# Substitutions in a nanobody directed at an ASCH domain protein

Target, an ASCH domain-containing protein from Enterobacterales: MQQLTLVPRLMPAVRSGEKTSTIRWQEGDITMGPLRLVNQHDETDAVIVWVTQVDTLRLSEVAATLGKQEEWPDEVLLEGMREHYPEIRLSSEVQLITHLTPAETLQKLTKQ

Starting nanobody: EVQLVESGGGLVQAGGSLRLSCVASGITHGLLFMAWYRQPPGNERDWVATILDEYTKYADSVKGRFTVSRDNAKNTLYLQMNSLEPEDTATYYCWDYEEEIWGQGTLVTVSS

Backbone model:
Amino acid sequence: MQQLTLVPRLMPAVRSGEKTSTIRWQEGDITMGPLRLVNQHDETDAVIVWVTQVDTLRLSEVAATLGKQEEWPDEVLLEGMREHYPEIRLSSEVQLITHLTPAETLQKLTKQ
Amino acid sequence: EVQLVESGGGLVQAGGSLRLSCVASGITHGLLFMAWYRQPPGNERDWVATILDEYTKYADSVKGRFTVSRDNAKNTLYLQMNSLEPEDTATYYCWDYEEEIWGQGTLVTVSS
Repeated sequence: MQQLTLVPRLMPAVRSGEKTSTIRWQEGDITMGPLRLVNQHDETDAVIVWVTQVDTLRLSEVAATLGKQEEWPDEVLLEGMREHYPEIRLSSEVQLITHLTPAETLQKLTKQ
Repeated sequence: EVQLVESGGGLVQAGGSLRLSCVASGITHGLLFMAWYRQPPGNERDWVATILDEYTKYADSVKGRFTVSRDNAKNTLYLQMNSLEPEDTATYYCWDYEEEIWGQGTLVTVSS
């Protein structure tokens, strides 16, 4: 099963279904289907989500794509991304990975 | 390497209860995404229940009577079966969605 690491502070938002996307730069290819999101500090702390869409776009376009332009002005987005990718730029080409909530993933994977 | 072993099956009268166990070995990442299936004599294997992280889902035929749970410290998945009916007679199997492996099964016989 394909896997990505996640910072510990974001695990609750993914579990609750508040967070349904992740932005990755220069990482391995992610495809549609199941994805294991793993706490980067604890491999036993993980959640499985179903990837519904993978977009390749410039970082500067992500907020508009998600309808979050008011919450993620360029400086906020760039600062947040640079915590993980120090050399990332607004012009960098990223993967925007969209996925179901854990509850929706369970529904999809049982009794199809 | 990775192995699932079910236990706790047996003969029980209608209206009785049983608790099945599925012990996993060779798994270090916890029992995040697991299921119970059952195969009635001469029939196909039917889905019973699934656990994904904190979320659970049950087949309509067992909802309210069966409860799935796990103990990650013991690498064990449980199926508590209450108010058993003769229609619950089957070999019960655990399934690991991440490893894509079955256990060997445990037979439950419910008599009238």

The site combines the target's strand residues Arg36 and Ala46 to Ile48 with a helix spanning Pro102 to Thr110 and nearby Met1, Arg15 and Glu43. Numbering is sequential along each chain, rather than by an antibody convention.

All structures and outcomes here are computed, not measured. Each step alters the reference, the best design so far, which is replaced only when predicted binding improves.

## Step 1

With His29Asn/Leu52Tyr, predicted binding is greatly reduced. In the reference, CDR1's His29 touches target Arg36, and CDR2's Leu52 lies against target Ile48, Thr105 and Leu106. The variant cannot be placed reliably. Tyrosine may crowd that patch, although either substitution could be responsible.

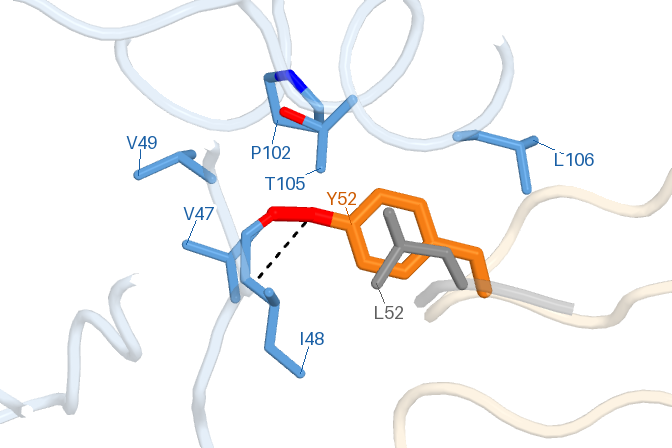
Leu52Tyr near target Ile48, Thr105 and Leu106, with the old side chain gray, the new one orange and target residues blue. In every panel, a dashed line is a polar contact in that particular model; the discussion ignores those that don't recur across predictions.

## Step 2

Asp53Arg sharply reduces predicted binding. This CDR2 aspartate forms a salt bridge with target Arg15. Reversing its charge probably turns attraction into repulsion, and no dependable binding geometry emerges.

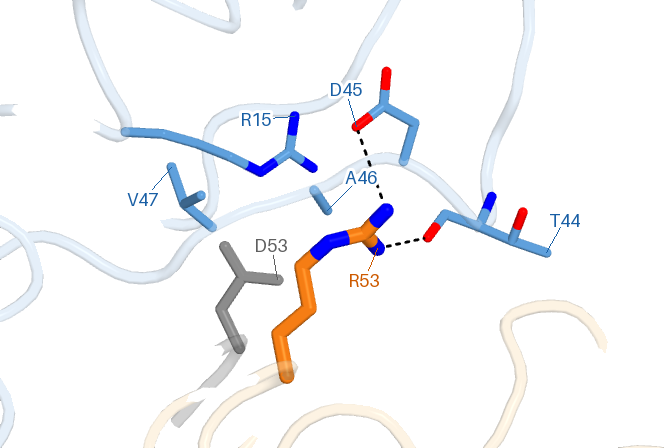
Asp53Arg with target Arg15 and Thr44 to Val47.

## Step 3

Tyr55Leu improves predicted binding and becomes the reference. Leucine keeps this CDR2 position's contacts with target Pro102 and Ala103 but gives up a hydrogen bond to the target's Arg15 backbone. Binder Asp53 also lies less closely against Arg15, though their salt bridge survives. Leucine may fit the small nonpolar patch well enough to outweigh these losses.

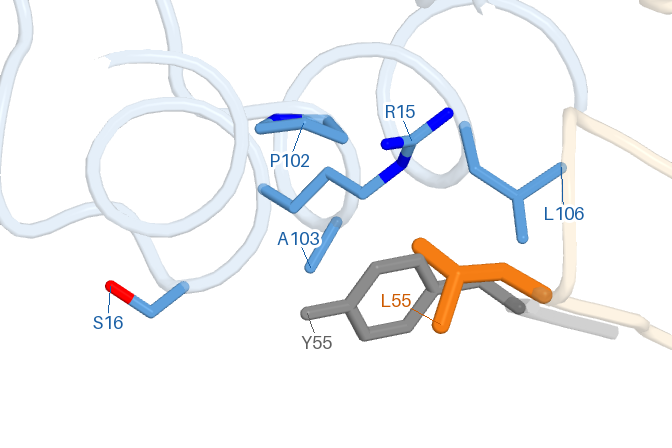
Tyr55Leu with target Arg15, Pro102 and Ala103.

## Step 4

His29Tyr/Phe33Leu/Tyr97Phe improves predicted binding, and all three substitutions are carried forward. Tyr29 preserves the contact and backbone hydrogen bond with target Arg36, while Leu33 in CDR1 still meets target Ile48 and Leu109. In CDR3, Tyr97 only grazes the helix, whereas Phe97 rests against target Leu109. Removing the hydroxyl may suit this nonpolar neighbor, but the three contributions cannot be separated.

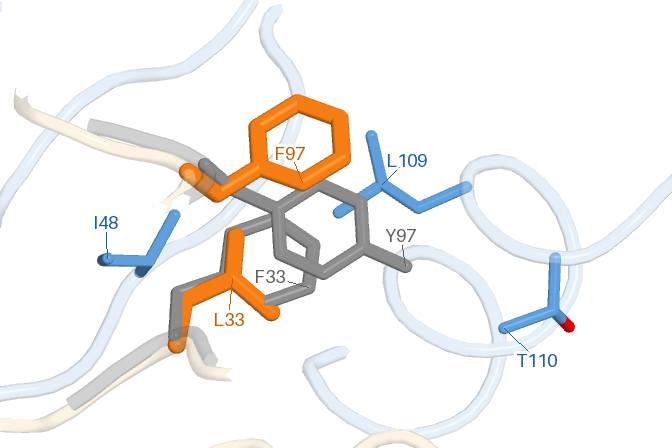
Phe33Leu/Tyr97Phe with target Ile48, Leu109 and Thr110.

## Step 5

Lys57Ala leaves predicted binding essentially unchanged, so the reference keeps lysine. This CDR2 residue touches target Leu106 and Thr110 and hydrogen-bonds to Gln107 and Thr110; alanine retains only the Leu106 contact. The bonds apparently add little, perhaps because water can satisfy the same groups.

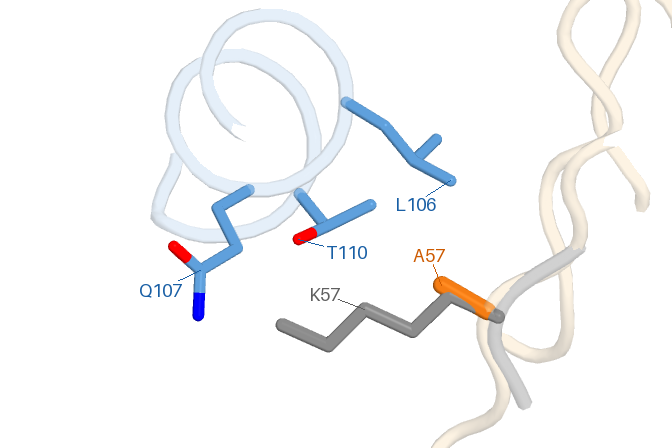
Lys57Ala with target Leu106, Gln107 and Thr110.

## Step 6

Predicted binding is reduced by Tyr29Trp/Asp53Trp. Trp29 reaches target Glu43 as well as Arg36, but loses the backbone hydrogen bond to Arg36. Trp53 lies against target Arg15 without the former salt bridge. The added contacts, including one from framework Trp47 to target Gln112, seem not to repay the lost polar interactions.

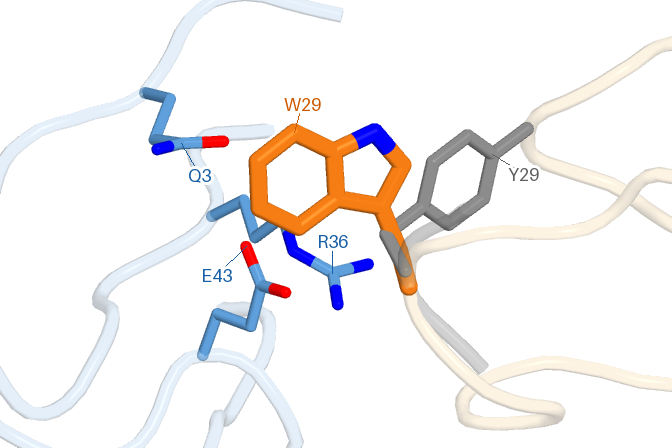
Tyr29Trp with target Gln3, Arg36 and Glu43.

## Step 7

Leu55Tyr/Glu98Thr also reduces predicted binding. Tyr55 regains its hydrogen bond to the target's Arg15 backbone, but step 3 favors leucine here. In CDR3, Glu98 contacts target Met1 and Ile48 and forms a salt bridge with Arg36; the shorter, neutral threonine scarcely reaches them. Binder Tyr29 gains contacts while Leu32 and Phe97 each lose one. Both substitutions may contribute to the decline.

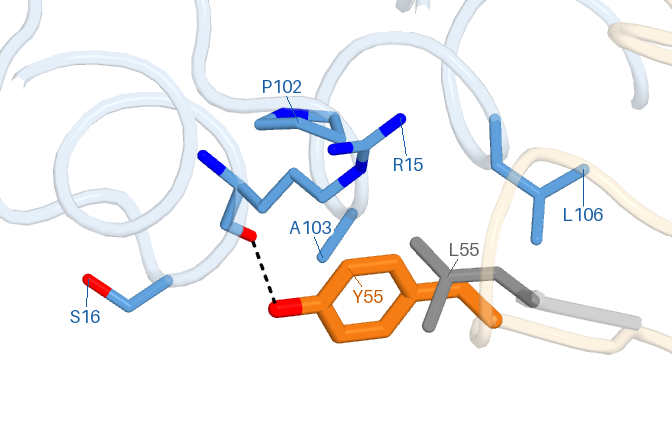
Leu55Tyr with target Arg15, Pro102 and Ala103.

## Step 8

For Asp53His/Thr56Gly, predicted binding is reduced. His53 exchanges the salt bridge to target Arg15 for contact with target Val47 and a hydrogen bond to the Ile48 backbone, while binder Leu32 loses Val47. Position 56 in CDR2 only skims target Leu106 in either form. The lost charge pair is a plausible cause, although glycine could also loosen the loop.

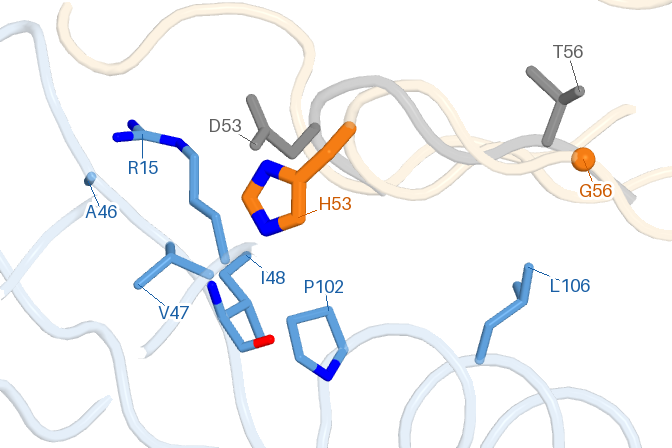
Asp53His/Thr56Gly with target Arg15, Val47, Ile48 and Leu106.

## Step 9

Gly30Asp/Leu55Phe/Phe97Leu brings a large reduction in predicted binding. In CDR1, Gly30 hardly meets target Arg36, and its replacement touches target Thr44. Phe55 keeps the contacts with target Pro102 and Ala103, but Leu97 no longer reaches target Leu109. That loss may matter, as may the added bulk at 30 and 55.

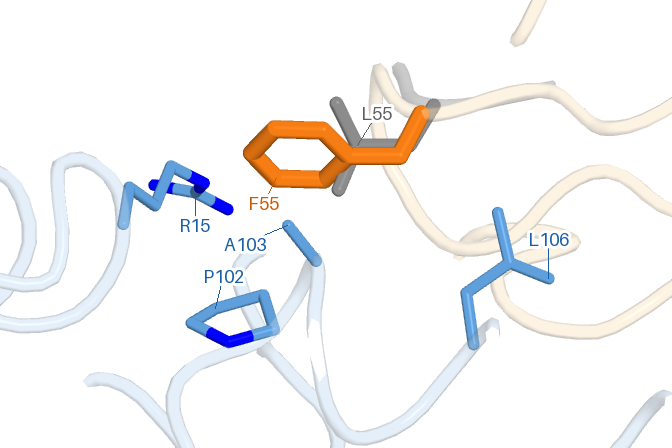
Leu55Phe with target Arg15, Pro102, Ala103 and Leu106.

## Step 10

Predicted binding is strongly reduced with Tyr29Trp/Glu98Val. Trp29 again touches target Arg36 without the backbone hydrogen bond. Val98 keeps only target Met1, losing Ile48 and the Arg36 salt bridge, and binder Leu32 leaves target Val47. Weakening two links to the same arginine may explain the size of the drop.

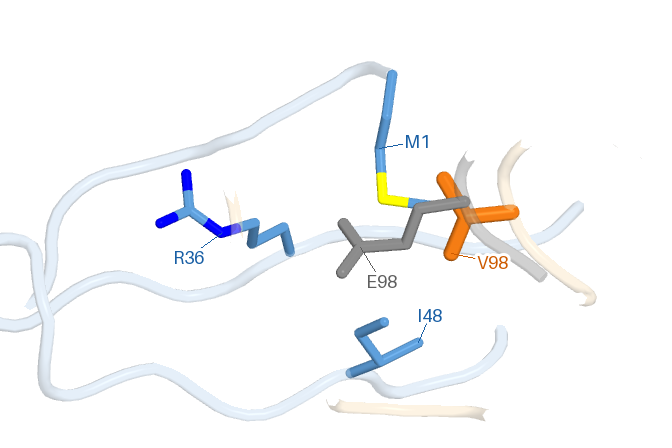
Glu98Val with target Met1, Arg36 and Ile48.

## Step 11

Leu32Pro/Glu99Ser improves predicted binding and supplies the new reference. In CDR1, Pro32 retains leucine's contacts with target Ala46, Val47 and Ile48, though not Arg36. Position 99 in CDR3 stays clear of the target before and after.

Nearby contacts rearrange: binder Thr28 hydrogen-bonds to target Glu43, and the Gly30 backbone to target Arg36. Binder Tyr29 and Leu33 leave target Arg36 and Leu109, respectively, while Trp47 gains target Gln112. Proline may hold CDR1 in a favorable shape, but an indirect effect of Ser99 remains possible.

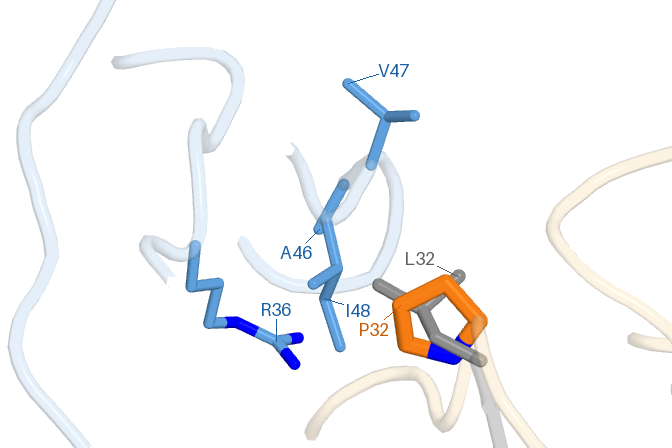
Leu32Pro with target Arg36, Ala46, Val47 and Ile48.

## Step 12

Leu52Gly greatly reduces predicted binding. Leucine spans target Ile48 on the strand and Pro102, Thr105 and Leu106 on the helix; with glycine, the complex has no reliable arrangement. This single substitution suggests that the side chain is a hydrophobic anchor.

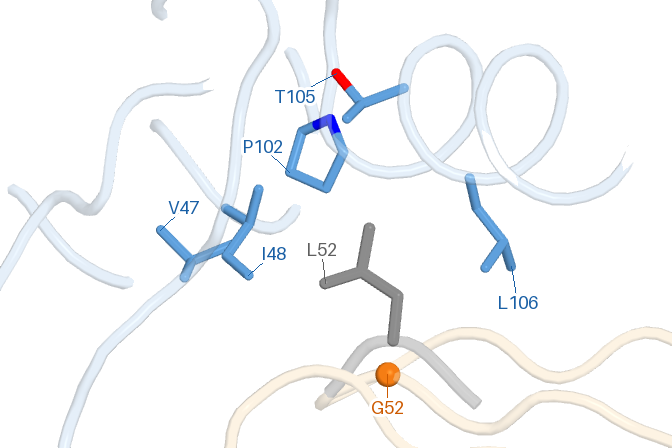
Leu52Gly with target Ile48, Pro102, Thr105 and Leu106.

## Step 13

With Tyr29Arg, predicted binding is about unchanged, and tyrosine stays. Tyr29 touches target Glu43, whereas Arg29 lies against the like-charged target Arg36, and binder Thr28 loses its hydrogen bond to Glu43. The contacts do not explain why this is tolerated.

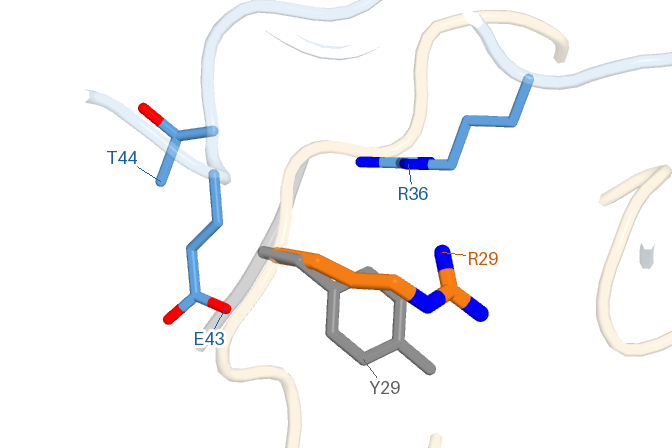
Tyr29Arg with target Arg36, Glu43 and Thr44.

## Step 14

Leu52Phe/Glu98Lys severely reduces predicted binding, leaving the nanobody's placement uncertain. Phenylalanine may be too bulky for leucine's place between target Ile48 and the helix. Lysine removes the charge that pairs with target Arg36 and could repel it. Either might suffice.

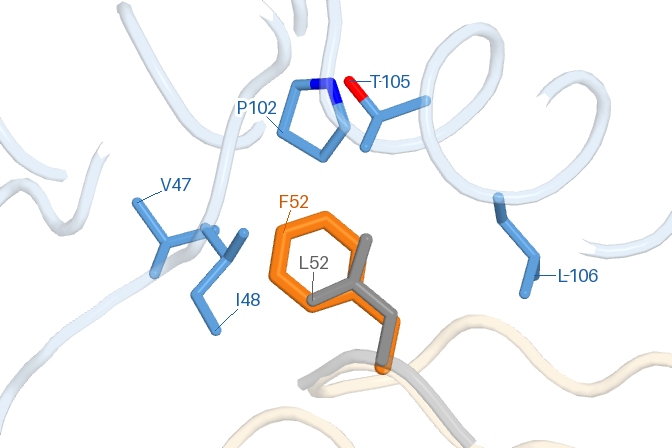
Leu52Phe, superimposed on the reference pose, with target Ile48, Pro102, Thr105 and Leu106.

## Step 15

Predicted binding is again greatly reduced with Leu52Phe/Leu55Ile. The two leucines cover adjoining target surfaces around Pro102, and their replacements yield no trustworthy complex. Both replacements are nonpolar, which suggests that shape matters too, whether through the ring at 52 or isoleucine's branching near the backbone at 55.

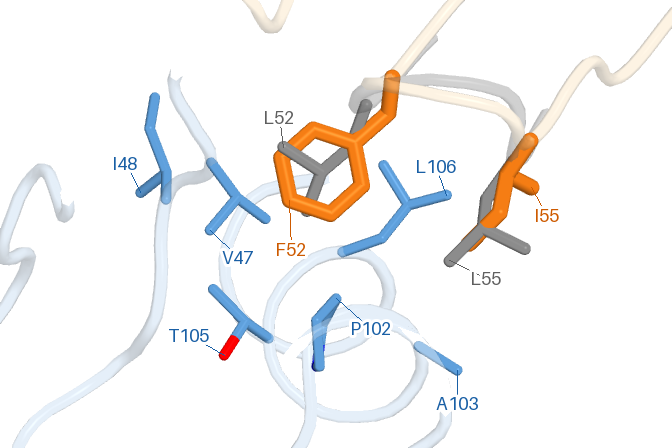
Leu52Phe/Leu55Ile with target Ile48, Pro102, Ala103 and Leu106.

## Step 16

Leu52Lys/Leu55Gln reduces predicted binding by a wide margin. The modelled position is unreliable, so new contacts cannot be assigned. Placing charged and polar groups where the leucines meet target Ile48, Pro102, Ala103 and Leu106 would probably strip them of water without offering good partners.

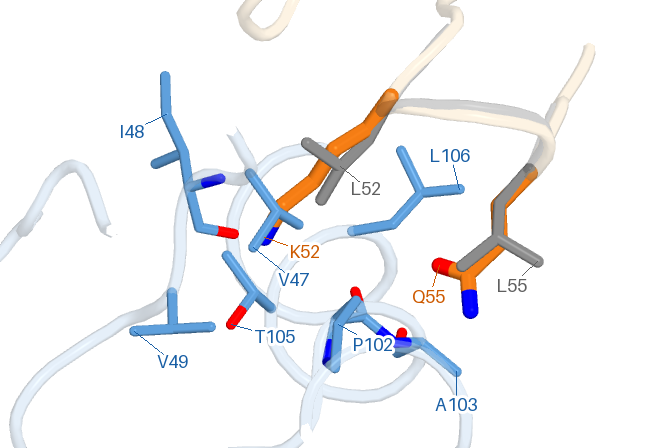
Leu52Lys/Leu55Gln, superimposed on the reference pose, with target Ile48, Pro102, Ala103 and Leu106.

## Step 17

Phe97Ile reduces predicted binding. Phenylalanine contacts target Met1, Pro34 and Leu109, while isoleucine maintains none of these. Binder Leu33 regains target Leu109, but Glu98 lies less closely against target Arg36. Together with the loss of contact by Leu97 in step 9, this suggests that the patch needs the ring's reach.

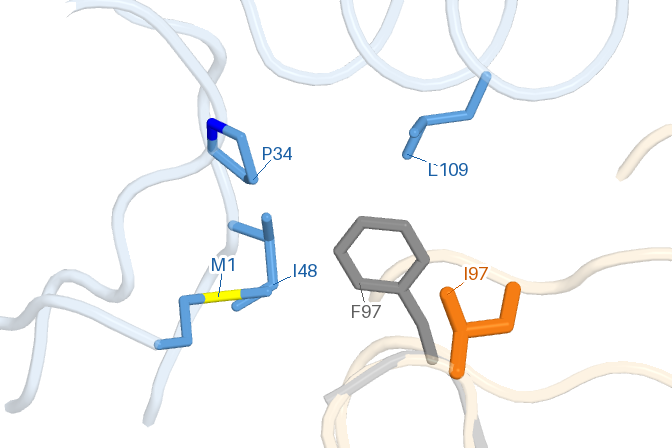
Phe97Ile with target Met1, Pro34, Ile48 and Leu109.

The best design overall comes from step 11 and carries His29Tyr/Leu32Pro/Phe33Leu/Tyr55Leu/Tyr97Phe/Glu99Ser. Its predicted binding is greatly improved over the start, and its interface is modelled with confidence.

Final nanobody: EVQLVESGGGLVQAGGSLRLSCVASGITYGLPLMAWYRQPPGNERDWVATILDELTKYADSVKGRFTVSRDNAKNTLYLQMNSLEPEDTATYYCWDFESEIWGQGTLVTVSS

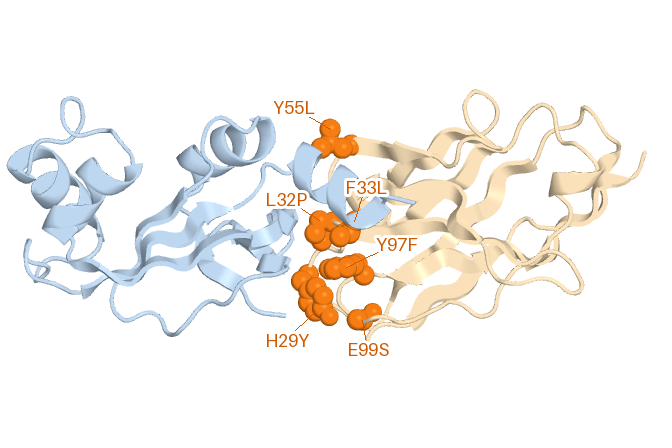
The final complex, with the target pale blue, the binder pale orange and side chains that differ from the start as orange spheres.

## What the target wants from a binder

The predictions favor a closely fitted nonpolar core. Binder Leu52 bridges target Ile48 and the helix, Leu55 covers target Pro102 and Ala103, and Phe97 reaches target Met1, Pro34 and Leu109. Single substitutions support all three choices. Binder Pro32 and Leu33 add contact around target Ile48, although each arrives with other changes.

They also favor acidic partners for the target's arginines: binder Asp53 for Arg15 and Glu98 for Arg36. Every variant lacking either has reduced predicted binding, though only position 53 is tested alone. There is more freedom at binder position 57, which tolerates alanine, and at 29, which tolerates arginine.

The changes to avoid, by these predictions, are loss of either acid, glycine at 52, and an aliphatic replacement for the ring at 97. Aromatic or polar residues at 52 and 55 also fare poorly, mostly in combined substitutions.